A binder for this site on a bacterial NUDIX hydrolase has to satisfy two kinds of chemistry at once. Glycines and aromatic side chains offer surfaces for close packing, while the surrounding charged and polar groups need partners to replace the water they lose on binding.

The target sequence is: MIFSGPKVGVGVVVERQGRVLVGQRRGSHGQGHWALPGGHLEAGECPLACAQRELAEETGLQLDEPRLVAVSNDLYPEGLHYLTLFVTGTLGEGEPRCLEPQKCAGWHWFEWDQIPEPRFLSLDNLLHRPLLKPR

The starting binder, an antibody Fv, is: VH: EVQLLESGGGLVQPGGSLRLTCATSGFDDDSSLMSWVRQAPGKGLEWVSSYLVSIGETYYADSVKGRFTISRDNSKSTLSLHMNSLRAEDSALYFCAKRTIDPWDPEEFTSWGQGTLVTVSS VL: DIQMTQSPSTLSASVGDRVTITCRASQSIGSELAWYQQKPGKAPKLLIYTASSLHSGVPSRFSGSGSGTEFTLTISSLQPDDFATYYCQHYDKYSTTFGQGTKVEIK

Predicted structure:
Amino acid sequence: MIFSGPKVGVGVVVERQGRVLVGQRRGSHGQGHWALPGGHLEAGECPLACAQRELAEETGLQLDEPRLVAVSNDLYPEGLHYLTLFVTGTLGEGEPRCLEPQKCAGWHWFEWDQIPEPRFLSLDNLLHRPLLKPR
Amino acid sequence: EVQLLESGGGLVQPGGSLRLTCATSGFDDDSSLMSWVRQAPGKGLEWVSSYLVSIGETYYADSVKGRFTISRDNSKSTLSLHMNSLRAEDSALYFCAKRTIDPWDPEEFTSWGQGTLVTVSS
Amino acid sequence: DIQMTQSPSTLSASVGDRVTITCRASQSIGSELAWYQQKPGKAPKLLIYTASSLHSGVPSRFSGSGSGTEFTLTISSLQPDDFATYYCQHYDKYSTTFGQGTKVEIK
């Protein structure tokens, strides 16, 4: 299979009390699949800043002290190749809001081993095939 | 800005063939799904065919399978629809349109050409 | 195959009227629905995507609602520029299905 790219995505790993924030995707790609908050790395943007921006845009949450914790190699069936950088940090106060309801059906907290299926490819790769394992 | 310009329409007899082209200006986004959508006079919109730019896969409405072939010349940024065994019901204004199937930023049909008219008449 | 049915087929209205157009899917499509406006001799223009999200540059008098099998496009106060034909569209992977259209005419 021929692949286009690679391109760079950023996934945001947000934890509270041992649970991770995931939401069900809406739209024409991966509808119904569970995914982390995230999006494209923009030109000139630091991945840490991208994670903060995407989390705020999608949930209204602030991510403090962001740090890179994992990487995945995502080969989508459409022939699209992404390298996904996973960023975590310390959460500010407040509950997640669904600020982009056209893209996400809502945000939920799950234990890592209880995240529902089906999963968006980047999240599935994070869970099973990371290039840099989270500590 | 993405711009799409169709050409190649005309008058053709039943059973004839015609080749439509769609010139795309300056964009070559591998996440694009390029499509032909037609509209018969006084009728609604009907999807005809799509081309997945990333891997070159093709998709067809049942009404045109086996008769129409979609293709793309990446070097010239042109999409083509080769129409064979044309029938009266294929008479329509044919639009070229683009949507994006990017895993992170999908879009619906936001880019359309002006259309090229195909008339199948004896 | 999912079929999309619009009602009404034709609607007569005056400037300032509230206009409502409905679209019904033959089975649940979640929120995978878009609305388009088309004027004679012109290409369709995207108004609403994901059932309710307003496309950039579209006036706020346009709104969409619904999920599952029933969807609504509303124009809160019809303007002269809004006399056109409106289509709903379900998108599915690499294909798409349009409703048959609703023509909004001057009363």

Binder residues are marked HC for the heavy chain or LC for the light chain, and numbering is sequential along each chain. All structures and binding changes are computed rather than measured, reflecting how a prediction rates each variant's interface.

The first variant is HC I55→G + HC P103→G, in CDR-H2 and CDR-H3. The starting design has no reliable placement on the target, so its residues have no contacts to assign. The pair likely disfavors complex formation, and the start remains the incumbent, or best design so far. The variant cannot be placed either, though two glycines may make the loops costlier to order.

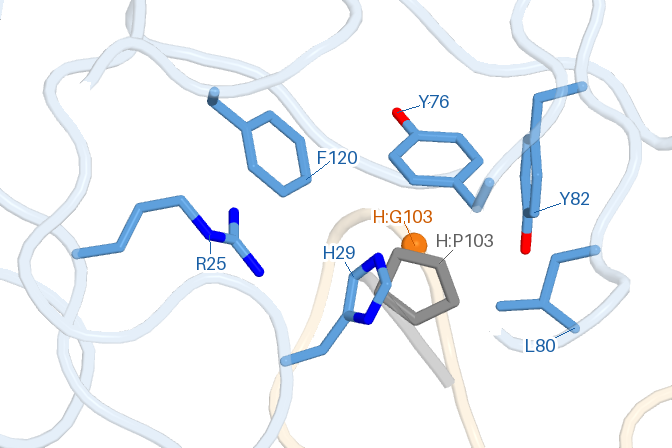
HC P103→G near target H29, Y76 and Y82, with the old side chain gray, the new residue orange and target residues blue. Throughout, dashed lines are the polar contacts of just the one model drawn; some don't hold up in repeat predictions, and the text doesn't count them.

HC D30→H + HC S54→G + LC T50→H puts histidines in CDR-H1 and CDR-L2 and removes a CDR-H2 hydroxyl. This variant is predicted to perform worse than the incumbent. It finds no settled position, leaving the cause unclear.

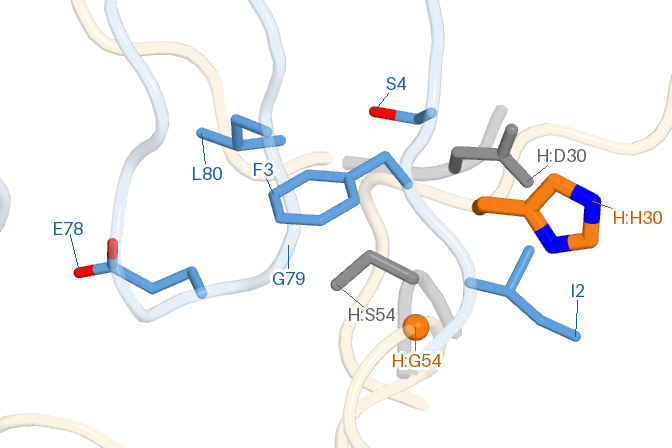
HC S54→G + HC D30→H beside target S4, E78 and L80.

HC D30→T alone trades the CDR-H1 acid for a neutral hydroxyl. Should it be adopted, the target is expected to be held more weakly. The charge may matter, but there is no dependable structure to show how.

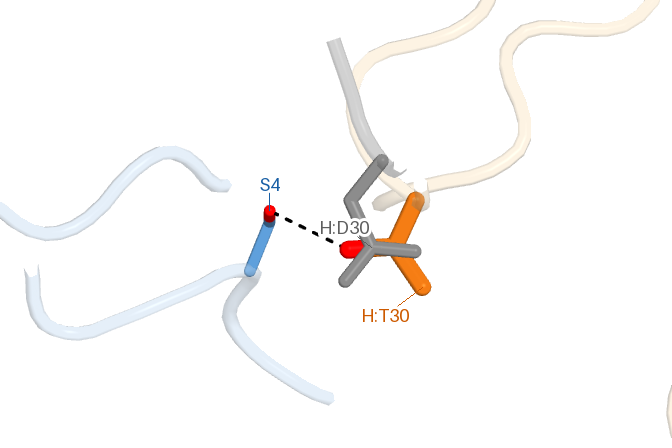
HC D30→T beside target S4.

HC I55→Y + HC D102→E + LC I29→Y adds aromatic rings to CDR-H2 and CDR-L1 and lengthens a CDR-H3 acid. With these mutations, the binder is expected to bind less tightly. Its placement stays uncertain, so contacts offer no explanation.

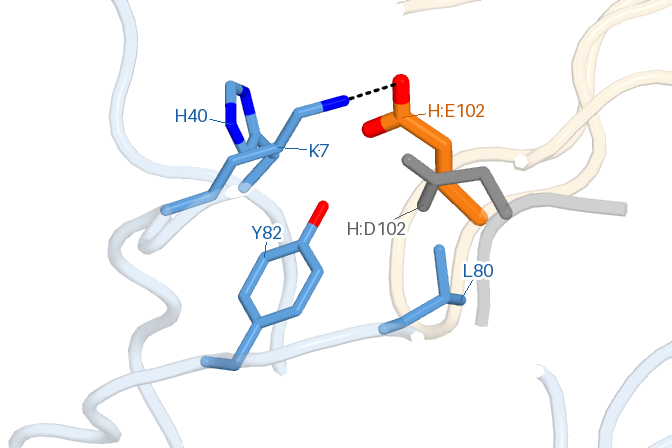
HC D102→E with target K7, H40, L80 and Y82.

LC S53→N replaces a CDR-L2 hydroxyl with an amide. The binder's modelled hold tightens, and this variant becomes the incumbent. A well-defined complex now appears, with LC N53 hydrogen bonding to target Q31. The longer polar side chain may help settle the binder's orientation.

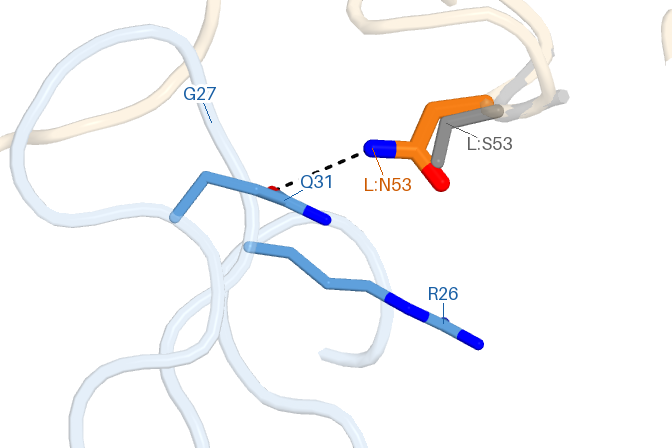
LC S53→N near target R26, G27 and Q31, with the old binder overlaid on the new pose.

Next is HC D30→T + HC S54→Y + HC W104→L. In the incumbent, HC D30 hydrogen bonds to target S4 and forms a salt bridge with target K7, while HC S54 bonds to the backbone of target E78. HC W104, in CDR-H3, nestles among target residues including G39, H40, Y82 and F120. Binding is expected to decrease sharply. The defined placement is lost, perhaps because three contact points change together.

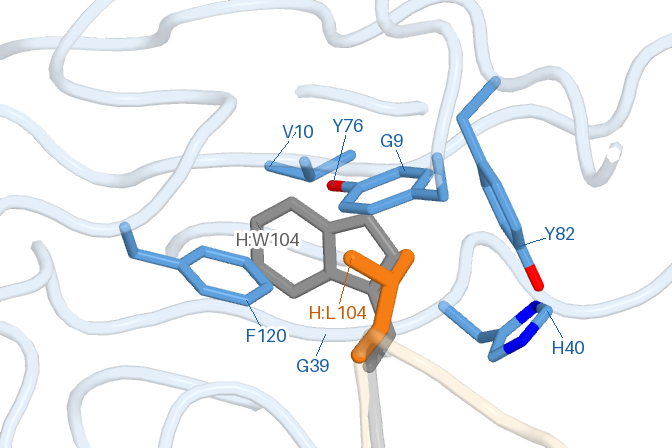
HC W104→L among target G39, H40, Y82 and F120.

HC D29→A + HC P103→G + LC T50→S shortens three residues. HC D29 pairs with target K7, and LC T50 rests against target Q31. HC P103 lies against target H29, Y76, L80, Y82 and F120, its backbone bonded to target R25. The combination likely disfavors complex formation strongly. No reliable arrangement survives; losing both a salt bridge and a rigid, well-packed ring could explain why.

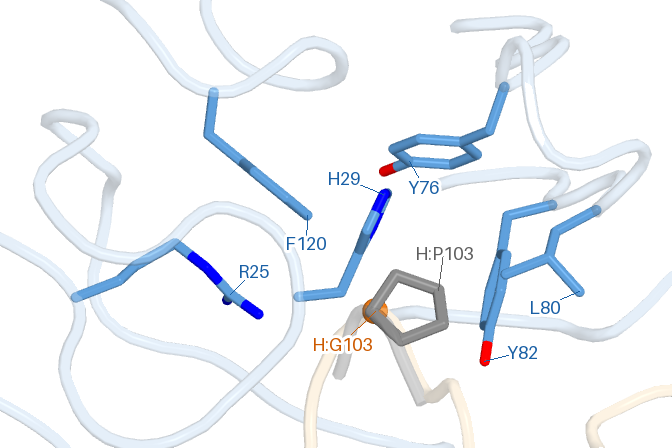
HC P103→G with target R25, H29, Y76, L80, Y82 and F120.

HC E108→D shortens a CDR-H3 acid that only grazes target G27 and S28. The variant is predicted to outperform the incumbent and replaces it. HC D108 sits against target S28, HC P106 gains a backbone hydrogen bond to that serine, and HC D102 gains packing with target H40. The shorter side chain may let the whole loop seat more closely.

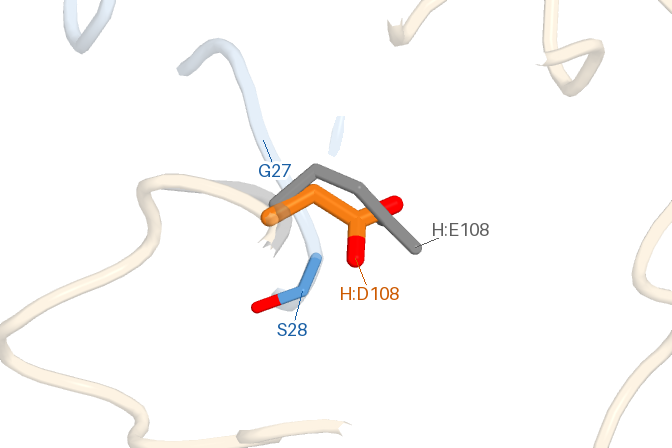
HC E108→D beside target G27 and S28.

In HC I55→R + HC P106→F + LC Y94→L, the old isoleucine touches target G79 and the CDR-L3 tyrosine touches target E78. The proline meets target R25 and K103 and bonds through its backbone to target S28. Were this set adopted, the predicted grip would be weaker. HC R55 reaches target M1 and P77, but LC L94 makes no lasting contact. Hydrogen bonds from HC 106 and HC T100 to target S28, and from HC D30 to target S4, are lost, although one bond to S28 persists. These losses may outweigh the gains.

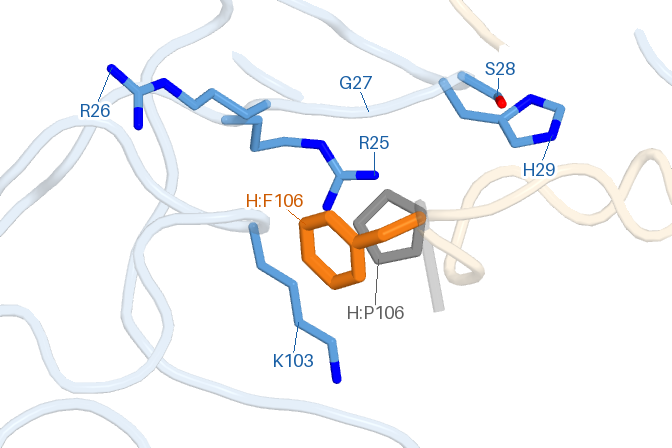
HC P106→F with target R25, S28, H29 and K103.

HC I55→R + HC W104→L + HC P106→D revisits the contacts with target G79, the pocket around target H40 and the loop around target S28. The binder is expected to bind less tightly. HC R55 adds target M1 and E78, while HC L104 retains only target H40, Y82 and F120. HC D106 hydrogen bonds to target S28, but the backbone bonds to that serine disappear, a plausible contributor to the decline.

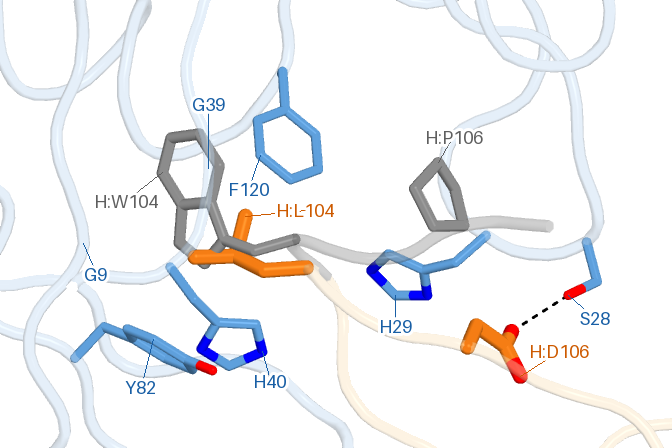
HC W104→L + HC P106→D near target S28, H29, H40 and Y82.

HC L52→N + HC S54→W + HC D105→T alters two CDR-H2 residues that contact target E78, along with a CDR-H3 acid paired with target K103. The computed hold loosens greatly, and the complex is no longer well defined. Crowding by tryptophan or loss of the salt bridge could be responsible.

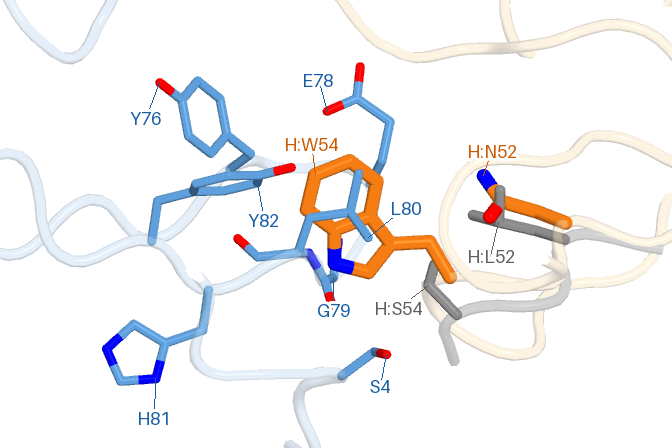
HC S54→W + HC L52→N overlaid on the earlier pose, near target E78, G79 and L80.

HC D30→N swaps the acid that engages target S4 and K7 for an amide of similar size. Binding is expected to fall far below the incumbent's, and the binder loses its clear placement. Asparagine can still hydrogen bond but cannot form a salt bridge. Together with the earlier threonine result, this suggests that the negative charge is what counts.

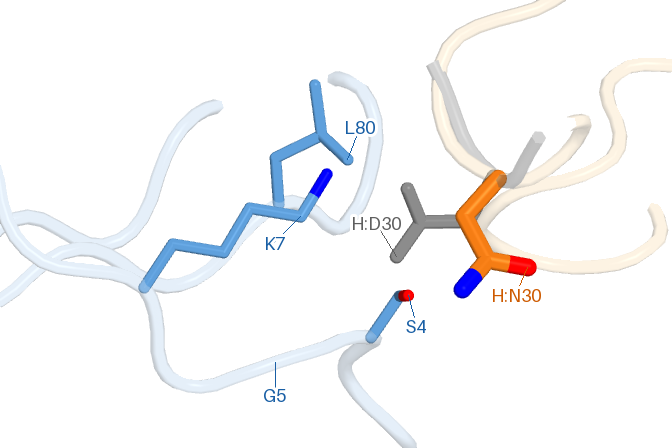
HC D30→N overlaid on the earlier pose, near target S4 and K7.

HC F109→K + LC T50→P + LC S52→D changes the end of CDR-H3 and two CDR-L2 positions. Only LC T50 has a consistent partner, target Q31. The set likely favors complex formation and is carried forward. LC P50 keeps that contact, and neither new charge steadily meets the target. Framework residue LC Y49 gains packing with target G27, but other contacts vanish, so the interface gives no clear reason for the improvement.

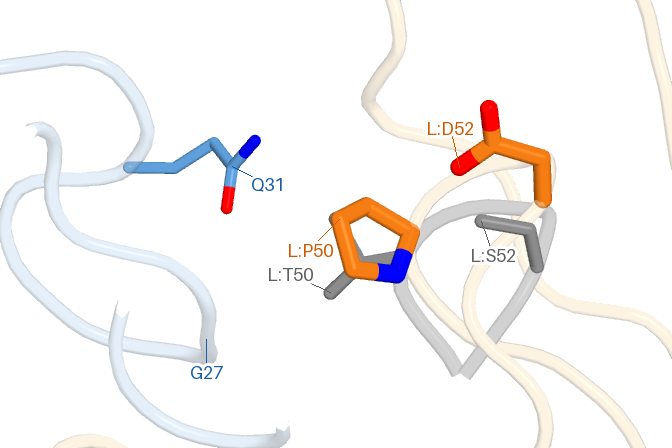
LC T50→P + LC S52→D beside target G27 and Q31.

HC W104→L + LC S31→Y shrinks the residue in the pocket around target H40 and enlarges a CDR-L1 serine with no regular target partner. This variant is predicted to perform better than the incumbent and is kept. HC L104 touches target G39, H40 and Y82, and LC Y31 lies against target R26, where an aromatic ring suits arginine's flat, charged end. Leucine also appeared in two losing variants, so it seems tolerable here without being shown to help.

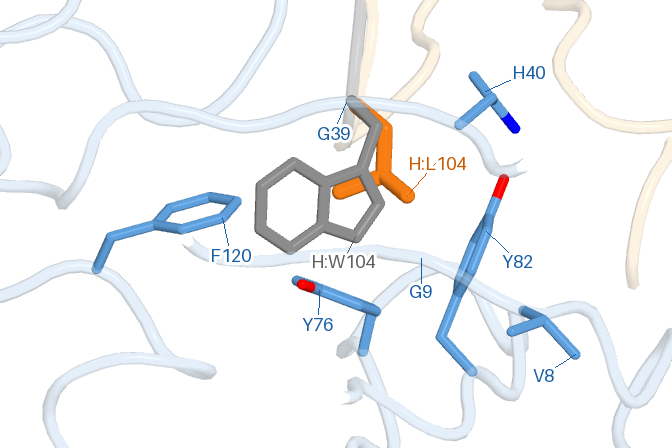
HC W104→L with target G39, H40, Y76 and Y82.

That variant is the overall best, with a confidently modelled interface and predicted binding far better than the start's. It carries HC W104→L + HC E108→D + HC F109→K + LC S31→Y + LC T50→P + LC S52→D + LC S53→N.

Its sequence is: VH: EVQLLESGGGLVQPGGSLRLTCATSGFDDDSSLMSWVRQAPGKGLEWVSSYLVSIGETYYADSVKGRFTISRDNSKSTLSLHMNSLRAEDSALYFCAKRTIDPLDPEDKTSWGQGTLVTVSS VL: DIQMTQSPSTLSASVGDRVTITCRASQSIGYELAWYQQKPGKAPKLLIYPADNLHSGVPSRFSGSGSGTEFTLTISSLQPDDFATYYCQHYDKYSTTFGQGTKVEIK

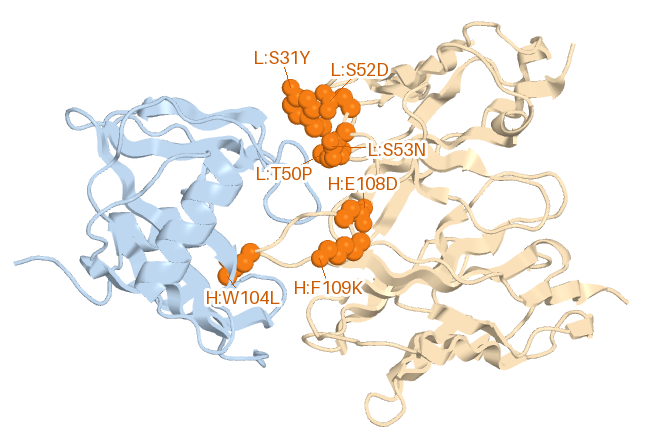
The final complex, with the target pale blue, the binder pale orange and side chains that differ from the start as orange spheres.

The predictions favor a binder with a hydrophobic CDR-H3 tip: proline at HC 103 against target Y76, L80 and Y82, and leucine or tryptophan at HC 104 beside target H40. They also favor backbone hydrogen bonds from HC T100 and HC P106 to target S28, with the shorter acid at HC 108.

Around that core, acids meet the target's positive charges. HC D30 with target K7 has the strongest support, while HC D105 pairs with target K103 and, in the final complex, LC D52 pairs with target R26. LC Y31 and LC P50 also flank that arginine, and asparagine is preferred over serine at LC 53, which ends up against target Q102.

The clearest thing to avoid is neutralizing HC D30. The predictions also lean against replacing either CDR-H3 proline or putting a bulky ring at HC 54, though those mutations were only tried alongside others.